A glutamine on a helix of the iron-sulfur cluster regulator IscR sits in the middle of the site considered here, surrounded by residues of a nanobody. All structures and outcomes that follow are predictions, with no measured affinity behind them.

Target: MLAITAKSPYALRALAELARAGGEAPVPLGEIARRRDVPVQFLEGLFGTLRRGGVLQSQRGVKGGYSFARPPREITVLEIVEMLEGDLGAEARGAGSVWSEATEALRGVLGEITVAEVAEREAAAATAPMYHI

Starting nanobody: QVQLVESGGGSVQAGGSLRLSCAASGVTDRIHSMGWFRQAPGKQREFVAAINVKSGATYYADSVKGRFTITRDNAKNTMYLQMDSLKPEDTAVYYCNAFVIWSRTDDETYWGQGTQVTVSS

Backbone model:
């Protein structure tokens, strides 16, 4: 069974914002919440999970916020999704070969895309000529 | 200059229900979102639920989804957390907070003082 909730898309977009900031300085969650119009409380929950999973690191204080603990080009979308949603397709492996095949295809696609690539794709979409109309 | 006052905490047996309230006062027209966090003794504070004030969209931690419901009464500037099917692991001090956006580069988070929820087996 494929079980991806709204958490994963929100988390990936927030991580793309963090990657776009580009520097080594932490980014406050409030800045991301404002840009994405998402409750900061929800982002804190997601980023807390990702910090415990070794994707993000945090710094306290006035200059505090979140930054990547590992390079975003080395972090796959699959890794983020499974950290937030659990093992994709664990139940599908018992449901027969068709569902196992679909799950492995999804895992394959998500495993080939990095957080850095998500950020690049969003940056490219923002500059596309069709948005100038 | 937002003040938040929680109420509705207490003790209940496992399987029971409680409803928490968080009344906001002061300069409330710039509140972007409100949320609930909880902290059990010796543990880190964790997210429970949040609501976007303008859109009404709601967000839940996995551990409470399907059991807790966050709502808001815009006229009273009061947020509620209906907690059903309570478990001993829900025992914690529950804090509400409000995220206020003053400008594109200026924001602030306000916290209540907390209300104790105790769930006995």
């Amino acid at each position: 069974m494929l079980a991806i909730t709204a958490k994963s898309p929100y988390a990936l977009r927030a991580l793309a914002e963090l990657a776009r900031a580009g520097g080594e300085a932490p980014v406050p969650l409030g800045e991301i919440a404002r840009r994405r119009d998402v409750p900061v409380q929800f982002l804190e929950g997601l980023f807390g999970t990702l910090r415990r999973g070794g994707v993000l690191q945090s710094q306290r204080g006035v200059k505090g916020g979140y930054s990547f603990a590992r390079p975003p080009r080395e972090i796959t979308v699959l890794e983020i999704v499974e950290m937030l949603e659990g093992d994709l397709g664990a139940e599908a492996r018992g449901a027969g070969s068709v569902w196992s095949e679909a799950t492995e295809a999804l895992r394959g696609v998500l495993g080939e895309i990095t957080v850095a690539e998500v950020a690049e794709r969003e940056a490219a979409a923002a500059t596309a000529p069709m948005y100038h109309i | 200059q937002v003040q938040l006052v929680e109420s509705g905490g207490g003790s209940v047996q496992a399987g029971g229900s409680l409803r928490l309230s968080c009344a906001a006062s002061g300069v409330t027209d710039r509140i972007h979102s409100m949320g609930w966090f909880r902290q059990a003794p010796g543990k880190q504070r964790e997210f429970v639920a949040a609501i976007n004030v303008k859109s009404g969209a709601t967000y839940y931690a996995d551990s409470v989804k399907g059991r807790f419901t966050i709502t808001r009464d815009n006229a009273k500037n009061t947020m509620y957390l209906q907690m059903d099917s309570l478990k001993p692991e829900d025992t914690a001090v529950y804090y509400c907070n409000a995220f206020v956006i003053w400008s594109r580069t200026d924001d602030e988070t306000y916290w209540g003082q907390g209300t104790q929820v105790t769930v006995s087996s």

That glutamine is the target's Gln41. Numbering runs sequentially along each chain, without an antibody scheme, and residues belong to the nanobody unless assigned to the target. Each mutant is made from the parent, the best design so far, and compared with it.

Problem. What is the predicted verdict on Met34Ser/Asn52Arg?

Solution. Beneficial, and this mutant becomes the parent. In CDR2, Asn52 only grazes the target's Asp37 and Pro39, whereas the longer, positive arginine forms a salt bridge with that aspartate. Position 34 in CDR1 stays marginal to the target's Gln41. The bridge is the likelier cause, though neither replacement is tested alone.

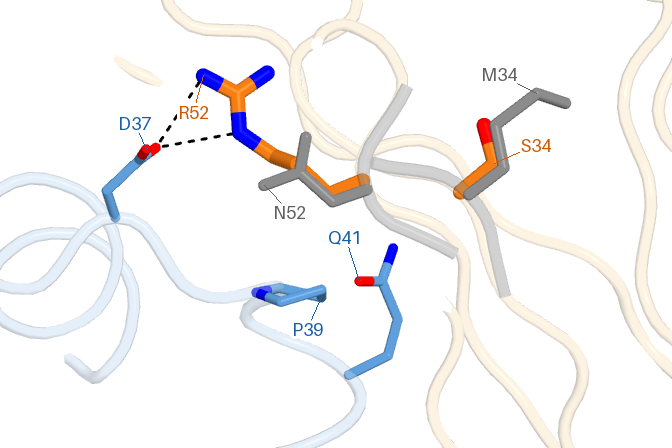
Met34Ser/Asn52Arg near the target's Asp37, Pro39 and Gln41, with old side chains gray, new ones orange and target residues blue. Only one of the repeated predictions is pictured each time, with dashes for its possible hydrogen bonds; the discussion ignores those that don't recur across predictions.

Problem. Is Ser33Ala/Ser103Ile expected to increase affinity?

Solution. No, a large decrease is expected, and the model cannot place the mutant reliably. Ser33 in CDR1 rests on the target's Pro39 and hydrogen-bonds to its Gln41, while Ser103 in CDR3 hardly meets the target. Losing the Ser33 hydroxyl may be the greater cost.

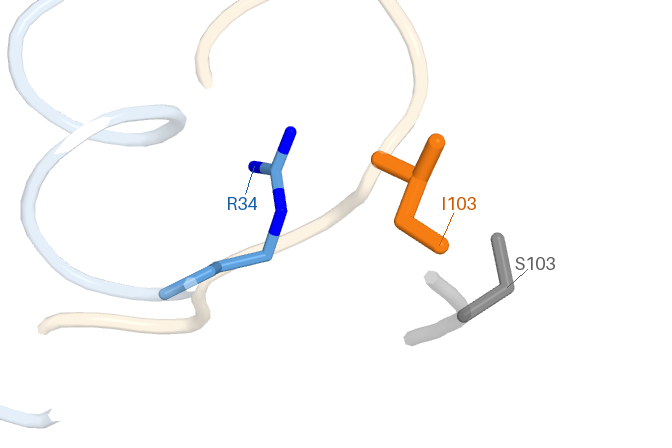
Ser103Ile near the target's Arg34, overlaid on the parent's pose.

Problem. Does Ser34Thr/Tyr59Gln favour binding or disfavour it?

Solution. It strongly disfavours it in the prediction, leaving no trustworthy pose. Ser34 is peripheral, but Tyr59 in CDR2 lies against the target's Tyr10, Pro39 and Phe42. A flexible, polar glutamine is probably a poor substitute among these rings.

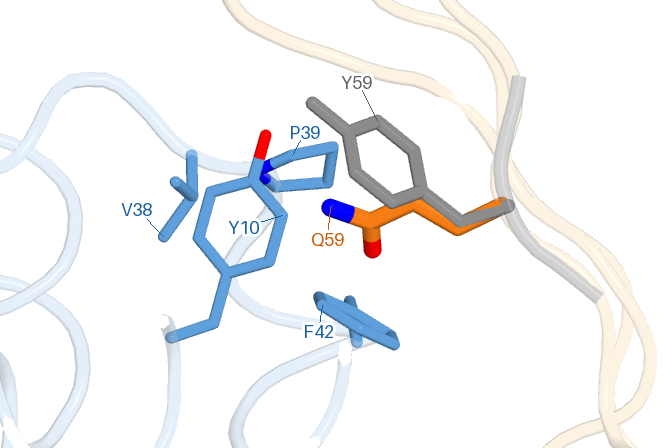
Tyr59Gln on the parent's pose, with the target's Tyr10, Val38, Pro39 and Phe42.

Problem. Could Ser33Arg/Tyr59Glu give a tighter hold?

Solution. No, the predicted hold is far looser and the pose uncertain. Arginine may crowd the space Ser33 occupies by the target's Pro39 and Gln41, and glutamate brings charge to the largely nonpolar patch under Tyr59. Either could be responsible.

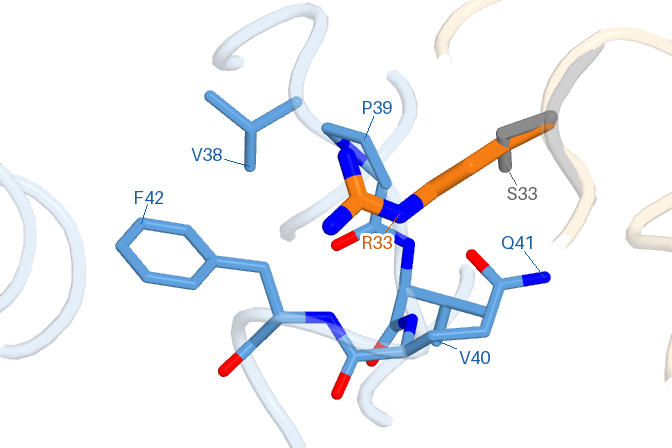
Ser33Arg on the parent's pose, beside target residues Val38 through Phe42.

Problem. Does the Ser34Glu/Ile101Val mutant hold on as well as the parent?

Solution. Yes, and it is predicted to do better, so both replacements are kept. In CDR3, Val101 leans on the target's Arg34 as isoleucine does, and Glu34 remains at the fringe of the target's Gln41. The contacts do not explain the gain.

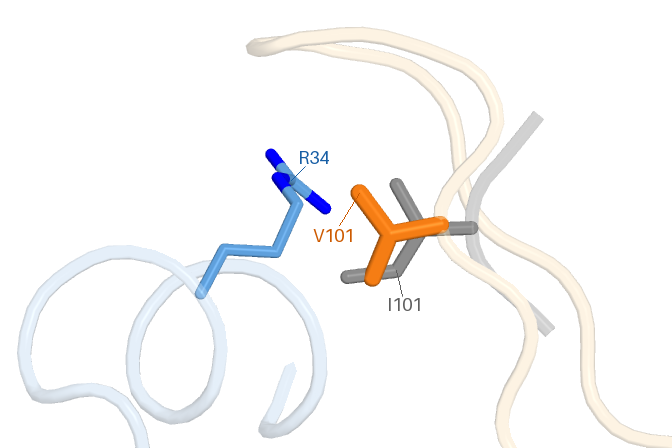
Ile101Val beside the target's Arg34.

Problem. Weaker or stronger: the binder with His32Phe/Phe99Ile?

Solution. Much weaker by prediction, with no dependable pose. His32 in CDR1 touches the target's Val38 and hydrogen-bonds to its Asp37, a bond the phenylalanine side chain cannot make. Phe99 in CDR3 covers the target's Gly30, Ala33, Arg34 and Val40, probably too broad a surface for isoleucine.

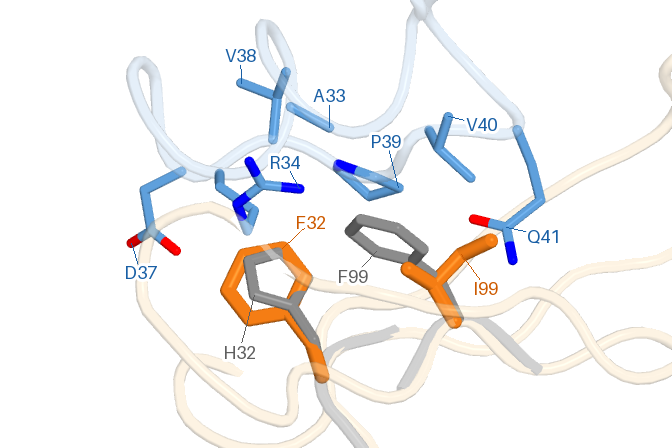
His32Phe/Phe99Ile on the parent's pose, with target residues including Ala33, Arg34, Asp37 and Val40.

Problem. What is the predicted verdict on Arg52Thr/Tyr59Asn?

Solution. Detrimental. Thr52 trades the salt bridge to the target's Asp37 for a hydrogen bond and nearby packing. Asn59 touches the target's Tyr10 and Phe42 but loses its Pro39. Ser55 gains a bond to the target's Asp37, while His32 shifts from that residue to the backbone of the target's Ala33. These new contacts apparently do not repay the lost charge and ring.

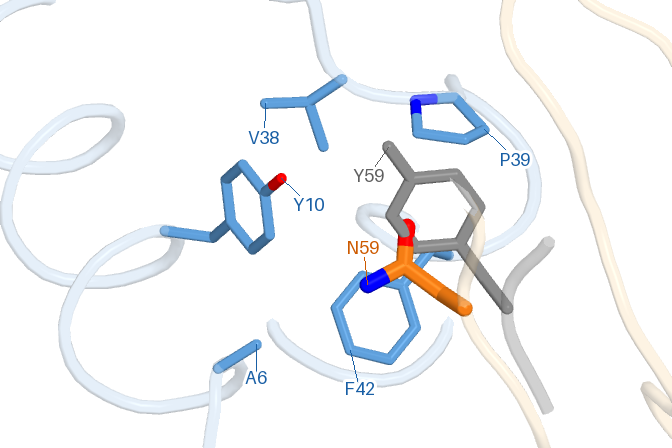
Tyr59Asn with the target's Ala6, Tyr10, Val38, Pro39 and Phe42.

Problem. Is Phe99Gly/Asp107Glu expected to increase affinity?

Solution. No, a large decrease is expected. In CDR3, Glu107 keeps the aspartate's salt bridge to the target's Arg34 and adds a backbone bond to its Glu31. Glycine, however, gives up nearly all the packing of Phe99, and His32 loses its contacts too. The missing ring is the likelier culprit.

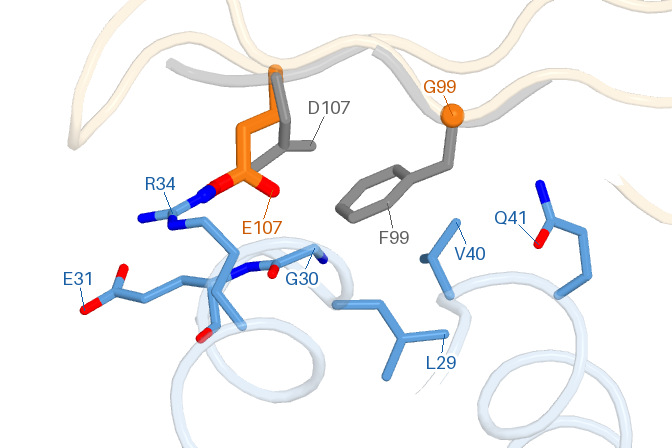
Phe99Gly/Asp107Glu near the target's Gly30, Glu31, Arg34 and Val40, with the parent overlaid on the new pose.

Problem. Does Ile51Val/Ser103Gly favour binding or disfavour it?

Solution. Neither, the prediction suggests, and the parent stays. Before and after, position 51 in CDR2 only brushes the target's Pro39, and position 103 its Arg34. His32 loses its contacts here as well, so that loss alone need not be costly.

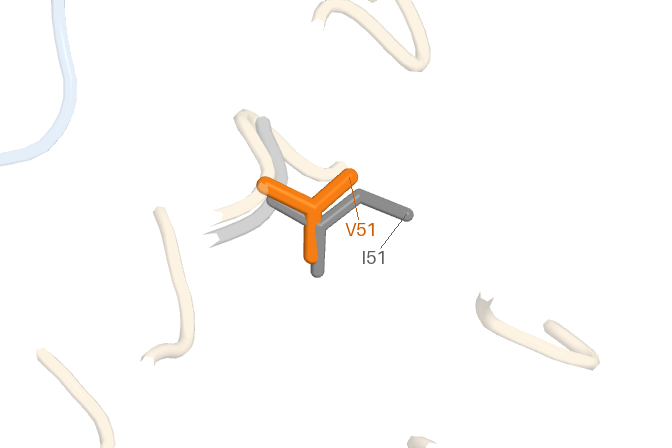
Ile51Val, with no target residue near enough to be drawn.

Problem. Could Ala50His/Thr105Trp give a tighter hold?

Solution. No, a far looser hold is predicted, without a credible pose. Ala50 in CDR2 sits against the target's Pro39, where histidine may not fit. Thr105 in CDR3 scarcely reaches the target's Arg34, but a bulky tryptophan could also disturb the loop.

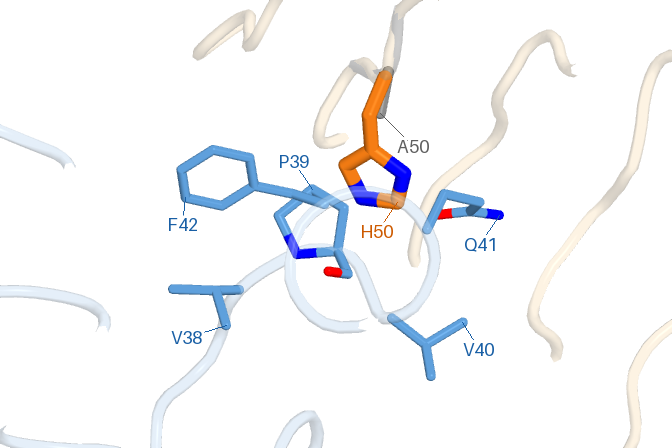
Ala50His on the parent's pose, beside target residues Val38 through Phe42.

Problem. Does the Asp107Tyr mutant hold on as well as the parent?

Solution. No, it is predicted to hold far less well, and its placement is unreliable. Asp107 packs against the target's Gly30 and Arg34 and pairs with the arginine's charge. This single replacement shows that the position matters, though lost charge and added bulk could both contribute.

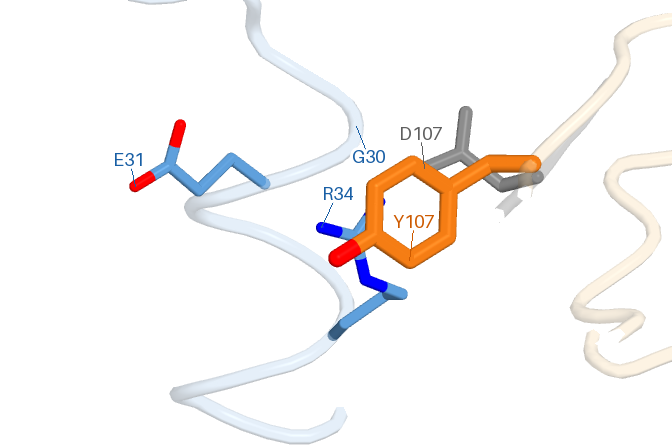
Asp107Tyr on the parent's pose, with the target's Gly30, Glu31 and Arg34.

Problem. Weaker or stronger: the binder with Ser33Phe/Arg52Leu?

Solution. Much weaker in the model, which settles on no pose. Phenylalanine puts a large ring where Ser33 hydrogen-bonds to the target's Gln41, and leucine cannot form the Arg52 salt bridge to the target's Asp37. Their shares of the loss cannot be separated.

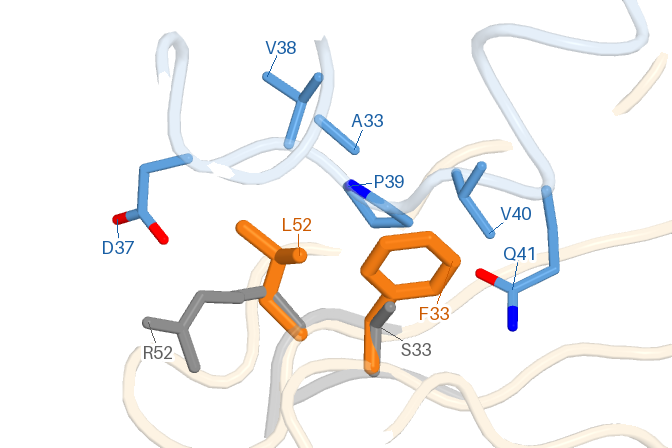
Ser33Phe/Arg52Leu on the parent's pose, with target residues including Asp37, Pro39 and Gln41.

Problem. What is the predicted verdict on Val101Tyr/Asp107Ser?

Solution. Detrimental. Tyr101 does more than valine, packing against the target's Gly30 and Arg34 and hydrogen-bonding to their backbone. Ser107, though, makes no lasting contact, and His32 and Phe99 lose contacts too. The tyrosine may only partly offset the missing salt bridge.

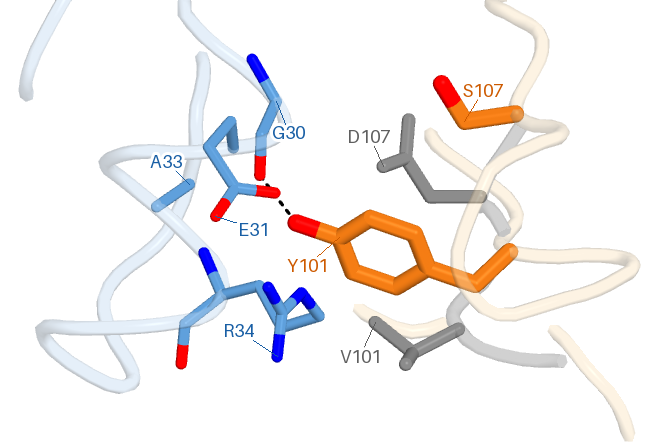
Val101Tyr/Asp107Ser with the target's Gly30, Glu31, Ala33 and Arg34.

Problem. Is Tyr59Glu/Thr109Val expected to increase affinity?

Solution. No, a large decrease is expected, and the pose is in doubt. Thr109 in CDR3 only skims the target's Val40. Suspicion again falls on the glutamate, which replaces a ring lying on the target's Pro39 and Phe42.

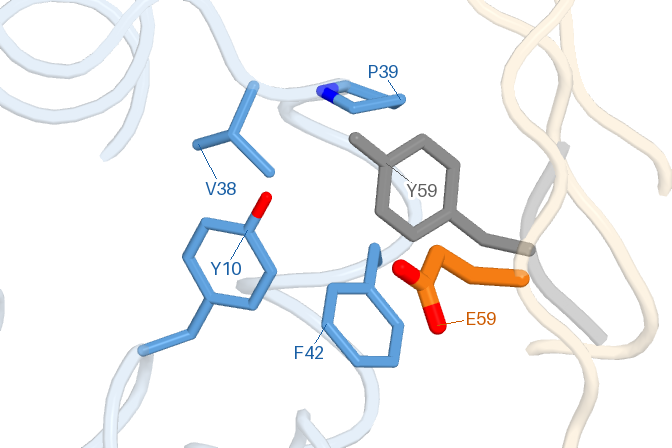
Tyr59Glu near the target's Tyr10, Val38, Pro39 and Phe42.

Problem. Does Tyr59Ile/Asp107Asn favour binding or disfavour it?

Solution. It is predicted to disfavour it strongly, with no reliable pose. Isoleucine is nonpolar but lacks the flat face that Tyr59 presents to the target's Pro39 and Phe42. Asparagine removes the charge that pairs with the target's Arg34. Either change might suffice.

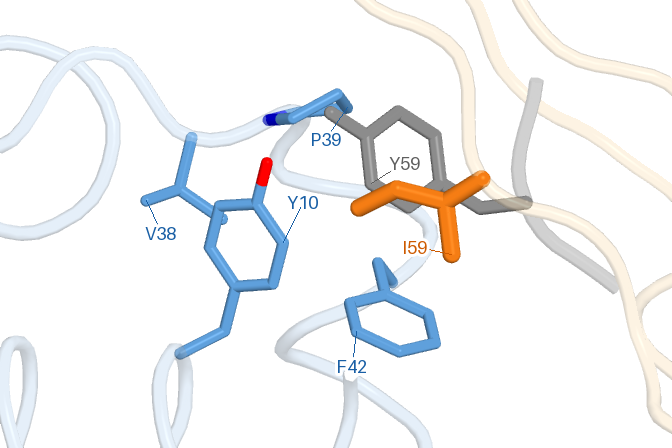
Tyr59Ile near the target's Tyr10, Val38, Pro39 and Phe42.

Problem. Could Tyr59Phe give a tighter hold?

Solution. Yes, a tighter hold is predicted, and this mutant becomes the parent. Phe59 keeps the packing on the target's Pro39 and Phe42 and regains its Tyr10, which Tyr59 touches in the starting design but not in the outgoing parent. Only the hydroxyl is removed, so the patch appears to prefer a plain aromatic ring.

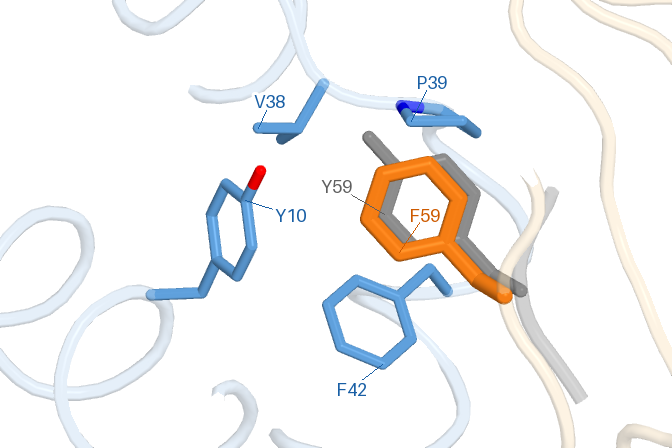
Tyr59Phe near the target's Tyr10, Val38, Pro39 and Phe42.

Problem. Does the Asp107Asn mutant hold on as well as the parent?

Solution. No, its predicted hold is far weaker. Asn107 loses the salt bridge and merely grazes the target's Gly30 and Arg34, while His32 and Phe99 each shed some packing. Because asparagine is about the size of aspartate, charge is probably what matters here.

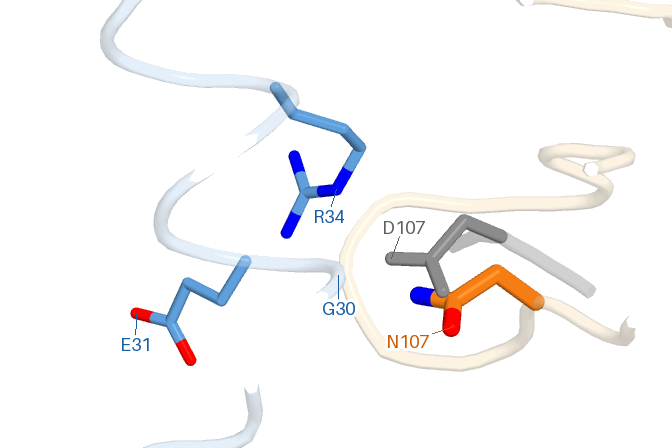
Asp107Asn with the target's Gly30, Glu31 and Arg34.

The best design carries Met34Glu/Asn52Arg/Tyr59Phe/Ile101Val. It is predicted to bind far better than the starting nanobody, with a confidently modelled interface.

Best design: QVQLVESGGGSVQAGGSLRLSCAASGVTDRIHSEGWFRQAPGKQREFVAAIRVKSGATFYADSVKGRFTITRDNAKNTMYLQMDSLKPEDTAVYYCNAFVVWSRTDDETYWGQGTQVTVSS

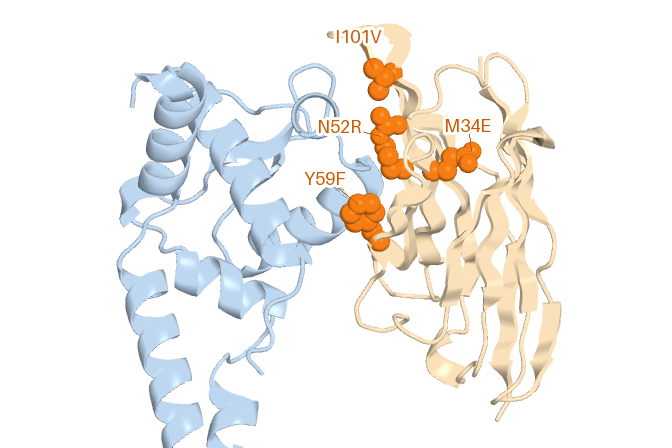
The whole complex, with the target pale blue, the nanobody pale orange and side chains that differ from the start as orange spheres.

The predictions favour a binder that answers the charges of IscR and covers its nonpolar patches with rings. The clearest preferences, from single replacements, are for aspartate at 107 facing the target's Arg34 and phenylalanine at 59 against its Tyr10, Pro39 and Phe42. Paired replacements suggest keeping Arg52 opposite the target's Asp37, Phe99 over its Gly30, Ala33 and Val40, and small side chains at Ser33 and Ala50 beside its Pro39, with the serine bonding to its Gln41.

Phe37, Phe47 and Asn97 also surround the target's Gln41, while Arg45 and Asp62 form salt bridges to its Glu44 and Lys7, although none of these is varied. Positions 51 and 103 tolerate smaller residues. The changes to avoid, on these predictions, are neutralising 107 or 52, removing the ring at 59 or 99, and adding bulk at 33 or 50.